The target was a phage-related protein from Pseudomonadota, possibly a single domain of it: MKKISAHFFKTDSGNQPVKEWLLMLGDPDKKIIGQDIKSIEFGWPRDYQPPTLVKNLHGKVNEVRSNISDGRIARVLFAVIDQKMVLLHGFVKKSQKTPKADLDLAKSRLRDYERG

The starting design was an antibody Fv, with its heavy chain (HC) and light chain (LC) each numbered sequentially: VH: DVQLQESGPSLVKPSQTLSLTCSVTGDSISTDFWSWIRKFPGNRLEYMGFVNFDGYTYYNPSLKSRISITRDTSKNQYYLDLNSVTTEDTATYYCANSELDYWGQGTLVTVSA VL: DIVLTQSPATLSVTPGNSVSLSCRASQSVSNFLHWYQQKSHESPRLLIKYATTLESGIPSRFSGSGSGTDFTLSINSVETEDFGMYFCQQNRTKLFTFGGGTKLEIK

Backbone model:
């Protein structure tokens, strides 16, 4: 049984930025990210595989780190709120550090989610 | 650019506690988990465990009653304590990040009477 | 524990020749298998991550293949700086484990 369930953050206009971002990726990369998210849904907070799959960035904001094609790392920023894994922001980066702009966007979306 | 450096004594007597410090620069230890690994004479590597950003620890079951990994986020340091050492604990000790792509230089600790 | 068995234990090669190093896992690790080089008096250096992905800054003569339980590190046209120890490592589970290593030495 799932411990938490993935949910796409929705903007005020109804857009789902992580969903839209995922649709822009190739099918093999989407599958990898989906399997990694599933591992977190079933294993939260500590039993997901591999143990490096999730990094806490700031407060409630966490990052899924998926190794996708061409040596890239897909990053999906999320927070766990009321048993929901809320998917806040997705991007692809080769560097280990999460850029400040991406983290700030996820924080902003989390604040929006918690108010609404 | 992440750098890790081990420090501590190079000689420890049997039955004492081996205590090491890992100093981290270029990244915060508050965002990930951080590892200790050792390499025995004869080139065998052993993962010892980690401390997570929230203080949760995981230890190799073979060491469970003897090992403690702690941290001080204000100093950006984390620590290894290995109790009741024997000569079989003589090894080069490494600290490393979660993905093991950044390692310290290693410190040889000899356990000898 | 997931046991990683590396073979051969020692591999003697003339520079310019190509070699392959084997790592076998006692149970599936999917693609969570990584390769390291360690030269005398140095820390381990990550070469290949997730079975096949070349780490940034590593020469393209290194490559990795395999998934599940059987993995190979290949070095095309070995150079003198490549001599040393090679380890595989799995991180599918919290207890990371390493292979026993292959020593690559000059013939």
């Amino acid at each position: 049984m799932k411990k938490i369930s993935a949910h796409f953050f929705k903007t005020d206009s109804g857009n789902q930025p992580v969903k839209e971002w995922l649709l822009m990726l190739g099918d093999p990369d989407k599958k990898i990210i989906g399997q990694d998210i599933k591992s977190i849904e079933f294993g939260w907070p500590r039993d997901y595989q591999p143990p490096t799959l999730v990094k806490n960035l700031h407060g409630k904001v966490n990052e899924v780190r998926s190794n996708i094609s061409d040596g890239r790392i897909a990053r999906v920023l999320f927070a766990v709120i009321d048993q929901k894994m809320v998917l806040l922001h997705g991007f692809v980066k080769k560097s280990q550090k999460t850029p400040k702009a991406d983290l700030d966007l996820a924080k902003s979306r989390l604040r929006d989610y918690e108010r609404g | 650019d992440v750098q890790l450096q081990e420090s501590g004594p190079s000689l420890v007597k049997p039955s004492q506690t081996l205590s090491l410090t890992c100093s981290v620069t270029g990244d915060s230890i508050s965002t990930d988990f951080w590892s200790w690994i050792r390499k025995f004479p004869g080139n065998r590597l052993e993962y010892m465990g980690f401390v997570n950003f929230d203080g949760y620890t995981y230890y190799n079951p073979s060491l469970k009653s003897r090992i403690s990994i702690t941290r001080d986020t204000s100093k950006n340091q984390y620590y290894l304590d290995l109790n009741s050492v024997t000569t079989e604990d003589t090894a080069t000790y490494y600290c490393a990040n979660s993905e093991l792509d950044y390692w310290g230089q290693g410190t040889l600790v000899t356990v000898s009477a | 524990d997931i046991v990683l068995t590396q073979s051969p234990a020692t591999l003697s090669v003339t520079p310019g020749n190509s070699v392959s190093l084997s790592c076998r896992a006692s149970q599936s690790v999917s693609n969570f298998l990584h390769w390291y080089q360690q030269k005398s008096h140095e820390s381990p250096r990550l070469l290949i991550k997730y079975a096949t992905t070349l780490e940034s800054g590593i020469p393209s003569r290194f490559s990795g293949s395999g998934s599940g339980t059987d993995f190979t590190l290949s070095i095309n046209s070995v150079e003198t700086e490549d001599f040393g120890m090679y380890f595989c490592q799995q991180n599918r589970t919290k207890l990371f484990t390493f292979g026993g290593g292959t020593k690559l030495e000059i013939k």

All structures and binding effects described here were predicted by computation, not measured.

In round 1, HC Phe53Leu/Ser98Leu was introduced into the starting design and produced a large loss in predicted binding. HC Phe53, in CDR-H2, had rested against target Asn56, while HC Ser98, in CDR-H3, had only grazed target Thr52. The variant could not be placed reliably on the target, so there were no new contacts to compare, and neither change could be blamed alone.

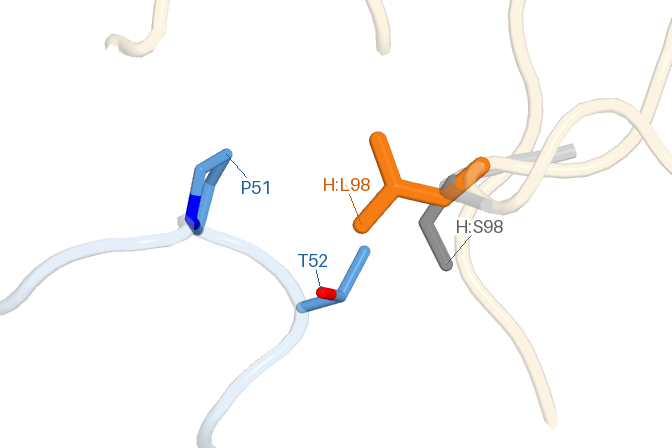
HC Ser98Leu is shown near target Pro51 and Thr52, with the old side chain gray, the new one orange and the target's residues blue. Throughout, dashed lines are the polar contacts of just the one model drawn; the discussion ignores those that don't recur across predictions.

Round 2 made HC Phe53Gln by itself, and recognition of the target was predicted to deteriorate sharply. Again no dependable complex emerged. Glutamine is flexible and polar, and it probably could not replace the broad, flat surface that the ring had laid against the target strand at Asn56.

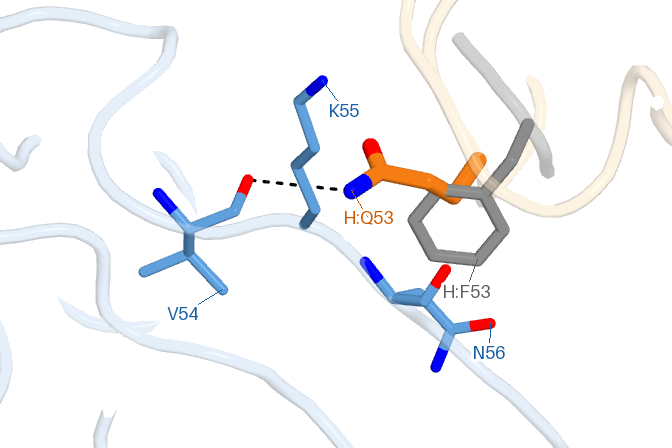
HC Phe53Gln is shown with target Val54, Lys55 and Asn56.

Round 3 combined HC Gly26Arg/Tyr56Ile/Tyr102Phe with LC Thr93Ser, a set I'd call a heavy loser for predicted binding. Beforehand, HC Gly26 had made a backbone hydrogen bond to target Lys97, and HC Tyr56 had lain against target Arg46. HC Tyr102 had brushed target Gln96, as LC Thr93 had target Gln49 and Pro51. With no trustworthy model of the bound variant, the loss could not be traced to any one change.

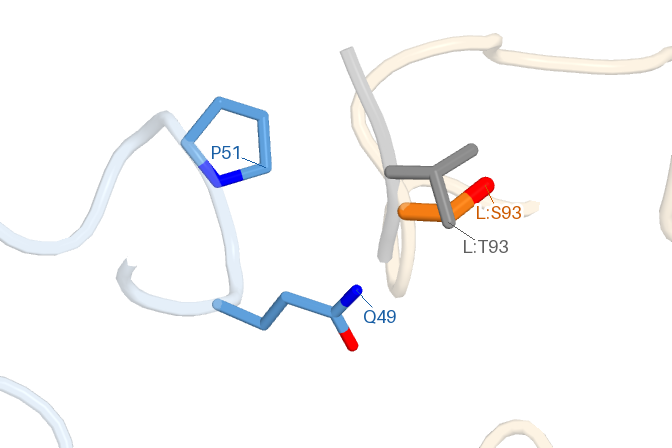
LC Thr93Ser is shown with target Gln49 and Pro51.

In round 4, LC Arg92Leu/Thr93Val seemed to enhance predicted affinity. Both positions lay in CDR-L3, facing a proline-containing loop of the target. LC Arg92 had hydrogen-bonded to target Gln49, and leucine packed against that residue instead. LC Val93, like the threonine before it, only skimmed target Gln49 and Pro51. Nonpolar side chains may have suited this loop better because they cost less to remove from water, although the two contributions were not separated. Both changes were carried forward.

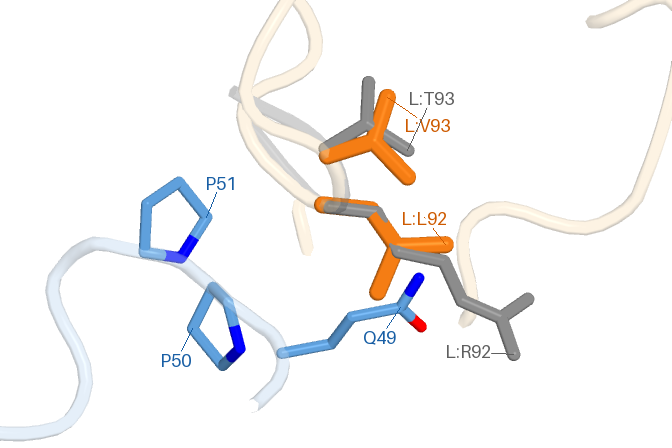
LC Arg92Leu/Thr93Val is shown with target Gln49, Pro50 and Pro51.

The LC Tyr50Arg variant of round 5 was predicted to bind about as well as the running best. Arginine kept this CDR-L2 position in contact with target Asn67, plausibly because its long chain and flat end could stand in for the ring. Elsewhere, a hydrogen bond formed between the backbones of HC Thr31 and target Asn56, while LC Leu92 eased away from target Gln49. The change was not kept.

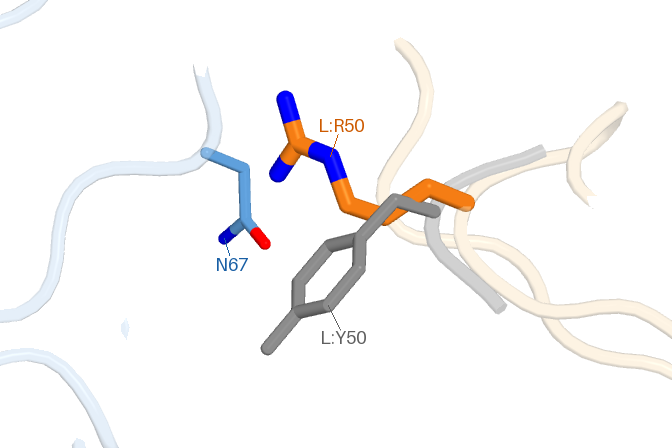
LC Tyr50Arg is shown with target Asn67.

For HC Phe53Arg/Asp54Glu/Asp101Gly/Tyr102Thr in round 6, the computed binding call was a large loss. In CDR-H2, HC Phe53 had covered target Asn56, and HC Asp54 had formed a salt bridge with target Arg46. In CDR-H3, HC Asp101 had hydrogen-bonded to target Gln96, which HC Tyr102 touched lightly. The variant had no reliable bound arrangement. Given round 2, removing the HC Phe53 ring may have been enough, but the other changes could have added to the damage.

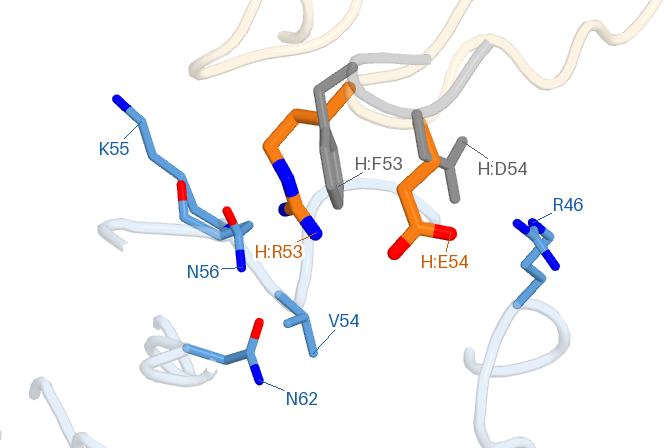
HC Phe53Arg/Asp54Glu is shown laid onto the earlier design's pose, with target Arg46, Val54, Lys55, Asn56 and Asn62.

Introduced into the running best in round 7, LC Phe32Tyr produced a gain in predicted binding. The CDR-L1 ring sat against target Pro50 both before and after, a favorable pairing of an aromatic face with proline. The backbone hydrogen bond between HC Thr31 and target Asn56 appeared, and LC Leu92 lost its packing against target Gln49. The same shifts had brought no benefit in round 5, so the contacts did not fully explain this gain. LC Tyr32 was carried forward.

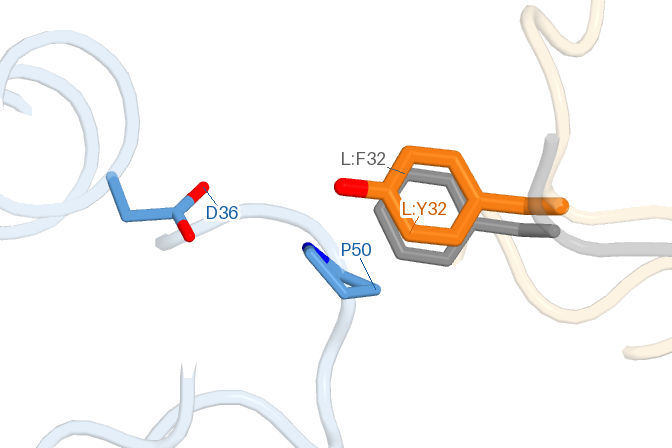
LC Phe32Tyr is shown with target Asp36 and Pro50.

When round 8 made HC Ser30Ile/Phe53Met/Ser98Gln together with LC Thr53Ile, recognition was predicted to deteriorate greatly. Some contacts were new: HC Gln98 pressed against target Thr52 and hydrogen-bonded to the backbone of target Val54, and LC Ile53 settled onto target Gly71. HC Ile30 remained at the margin of target Asn56. However, HC Met53 covered only target Asn56, where phenylalanine had also reached target Lys55. The salt bridge from HC Asp54 to target Arg46 disappeared, as did a hydrogen bond from LC Tyr50 to target Asn67. These losses apparently outweighed the additions.

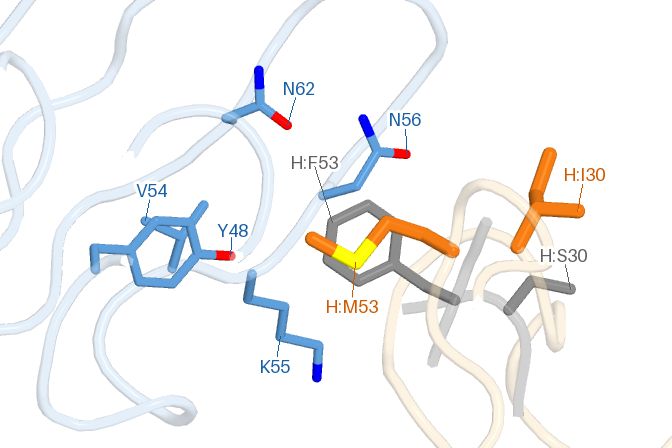
HC Ser30Ile/Phe53Met is shown with target Tyr48, Val54, Lys55, Asn56 and Asn62.

Round 9 tried LC Leu92Asn, which I'd call a loser for predicted binding. By then the leucine had only glancing contact with target Gln49, Pro50 and Pro51, whereas asparagine both packed against target Gln49 and hydrogen-bonded to it. The bond may not have repaid the cost of stripping water from the amide. That reading agreed with round 4, where the design with a hydrogen-bonding residue here had also fared worse than the one with leucine.

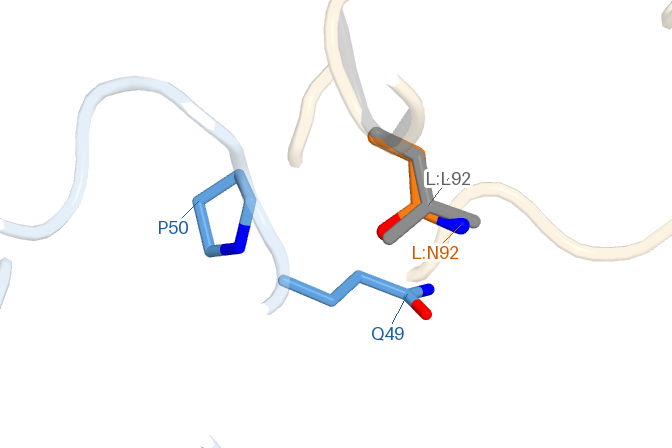
LC Leu92Asn is shown with target Gln49 and Pro50.

In round 10, LC Tyr32Val seemed to diminish modelled affinity. The short, branched valine scarcely reached target Pro50. LC Val93 gained packing against target Gln49, but LC Lys94 lost both its hydrogen bond to the backbone of target Arg46 and its salt bridge with target Asp47. The backbone bond from HC Thr31 to target Asn56 also went. The ring therefore probably helped to seat the wider interface as well as covering the proline.

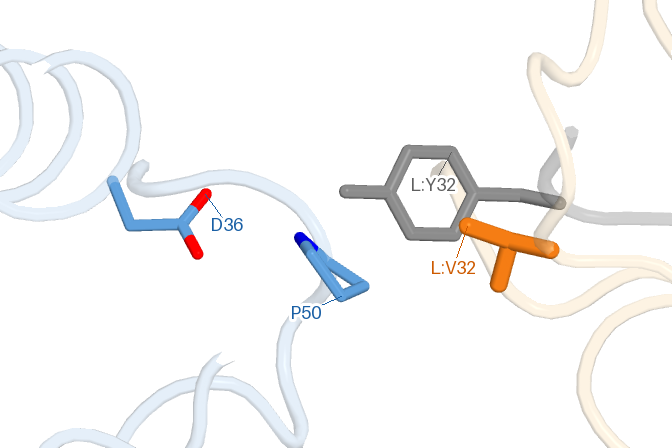
LC Tyr32Val is shown with target Asp36 and Pro50.

The round 11 variant, HC Phe53Leu with LC Tyr50Asn/Val93Leu/Phe96Leu, was expected to bind far less avidly than the running best. It removed the aromatic contacts of HC Phe53 with target Lys55 and Asn56, LC Tyr50 with target Asn67, and LC Phe96 with target Pro51. LC Val93 had been only a marginal contact. No convincing complex was obtained and no single cause was isolated, although every variant lacking HC Phe53 had so far fared very poorly.

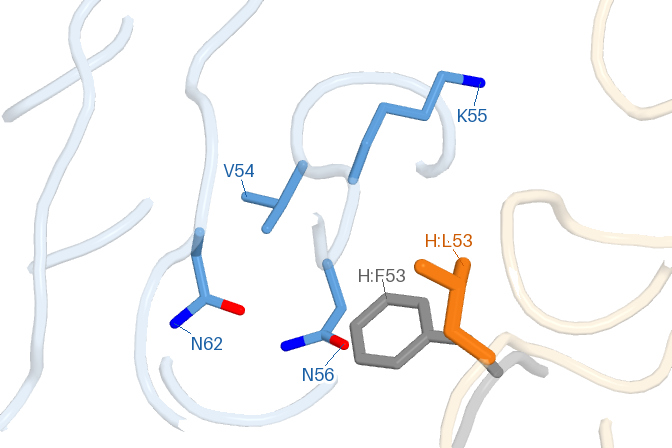
HC Phe53Leu is shown laid onto the earlier design's pose, with target Val54, Lys55, Asn56 and Asn62.

For HC Tyr56Ile in round 12, the computed binding call was a loss. Isoleucine still met target Arg46 from CDR-H2, but the backbone hydrogen bond between HC Thr31 and target Asn56 was lost. An aromatic ring can attract the charged end of arginine in a way that an aliphatic side chain cannot, which may have made tyrosine the better partner.

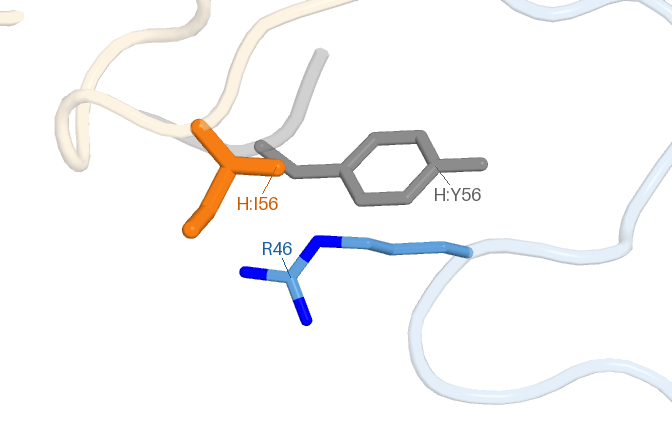
HC Tyr56Ile is shown with target Arg46.

Introduced into the running best in round 13, HC Ser30Thr/Ser98Asp produced a large loss in predicted binding. HC Thr30 grazed target Asn56 just as serine had. HC Asp98 exchanged a faint contact with target Thr52 for a salt bridge with target Arg65, so the contacts alone did not account for the result. One possibility was that another carboxylate, next to HC Glu99, cost more in repulsion and lost hydration than the bridge returned.

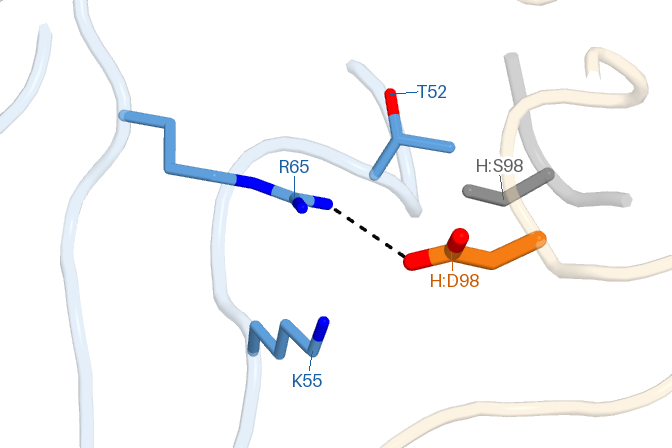
HC Ser98Asp is shown with target Thr52, Lys55 and Arg65.

Round 14 tried LC Phe96Met, which I'd call neutral for predicted binding. The CDR-L3 phenylalanine had packed against target Pro51, and methionine touched it only lightly. Meanwhile LC Leu92 regained its packing against target Gln49, perhaps in compensation. This ring appeared to be replaceable, but the running best stayed as it was.

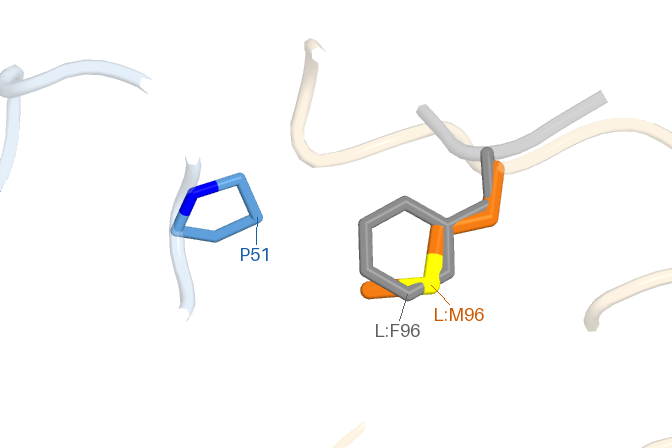
LC Phe96Met is shown with target Pro51.

In round 15, HC Phe33Leu seemed to enhance predicted affinity. The CDR-H1 phenylalanine had lain across target Pro51 and Thr52. Leucine kept only the proline contact, and HC Glu99 also lost its packing against target Thr52. In return, HC Thr31 closed onto target Asn56, HC Phe50 onto target Pro51, and HC Phe53 onto target Val54. The smaller hydrophobic side chain probably let its neighbors approach more closely. It was carried forward.

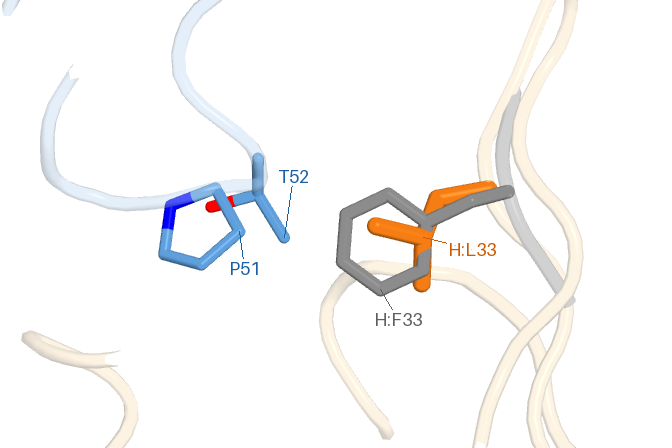
HC Phe33Leu is shown with target Pro51 and Thr52.

The round 16 variant, HC Ser30Thr/Thr31Arg/Leu100Met with LC Phe96Met, was predicted to bind more avidly than the running best. HC Arg31 preserved both the backbone hydrogen bond and the packing with target Asn56, which HC Thr30 still only brushed. HC Met100, like the leucine it replaced, had no lasting target contact. LC Met96 sat more loosely on target Pro51 and Thr52 than the ring had, and LC Lys94 lost its packing against target Pro51. The contacts did not explain the gain, and the changes were kept as a set.

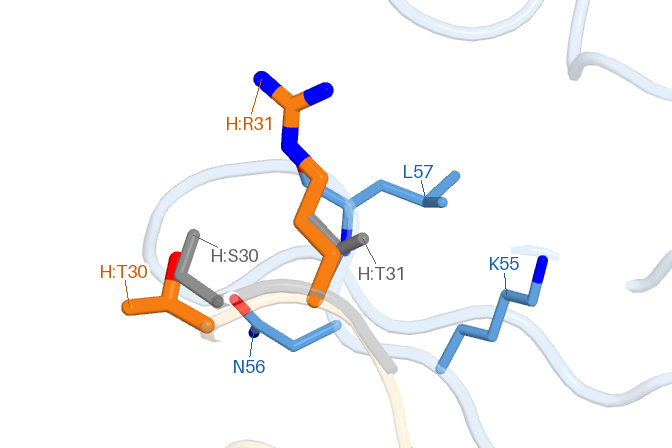
HC Ser30Thr/Thr31Arg is shown with target Lys55, Asn56 and Leu57.

The round 16 design was the best overall and was predicted to bind far better than the start. It carried HC Ser30Thr/Thr31Arg/Phe33Leu/Leu100Met and LC Phe32Tyr/Arg92Leu/Thr93Val/Phe96Met, and its interface was modelled with confidence.

Its sequence was: VH: DVQLQESGPSLVKPSQTLSLTCSVTGDSITRDLWSWIRKFPGNRLEYMGFVNFDGYTYYNPSLKSRISITRDTSKNQYYLDLNSVTTEDTATYYCANSEMDYWGQGTLVTVSA VL: DIVLTQSPATLSVTPGNSVSLSCRASQSVSNYLHWYQQKSHESPRLLIKYATTLESGIPSRFSGSGSGTDFTLSINSVETEDFGMYFCQQNLVKLMTFGGGTKLEIK

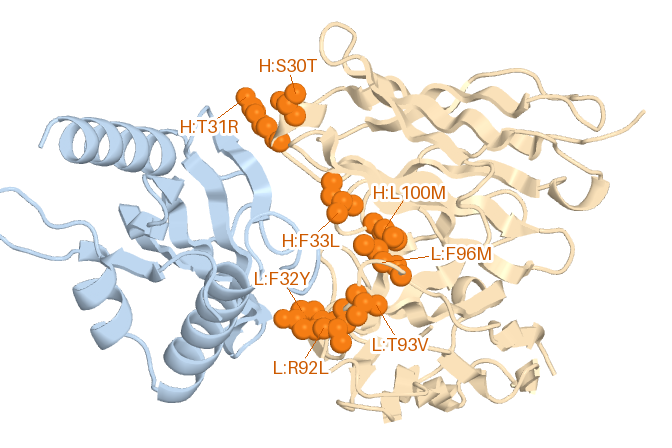
The whole final complex is shown with the target pale blue, the binder pale orange and the side chains that differ from the start as orange spheres.

Overall, the predictions favored a binder that engaged both the target strand from Val54 to Asn56 and the target loop from Arg46 to Thr52. On the strand, they favored phenylalanine at HC 53, accompanied by a backbone hydrogen bond from HC 31 that either threonine or arginine could supply. On the loop, they favored tyrosine at LC 32 against target Pro50, leucine at HC 33 against target Pro51, tyrosine at HC 56 against target Arg46, and the nonpolar pair LC Leu92 and Val93 near target Gln49. Methionine was tolerated at LC 96, as was arginine at LC 50.

Around this packing, the favored model placed complementary charges: HC Asp32 with target Lys55 and Arg65, HC Glu99 with target Arg65, HC Asp54 with target Arg46, and LC Lys94 with target Asp47. LC Tyr50 and HC Tyr102 added hydrogen bonds to target Asn67 and Gln96, respectively.

The predictions argued against replacing HC Phe53, putting branched aliphatic residues at LC 32 or HC 56, or making LC 92 polar. Serine looked safest at HC 98, although its replacements were only tried alongside other changes. An extra hydrogen bond or salt bridge was not enough to improve predicted binding, as several designs gained one and still fell behind.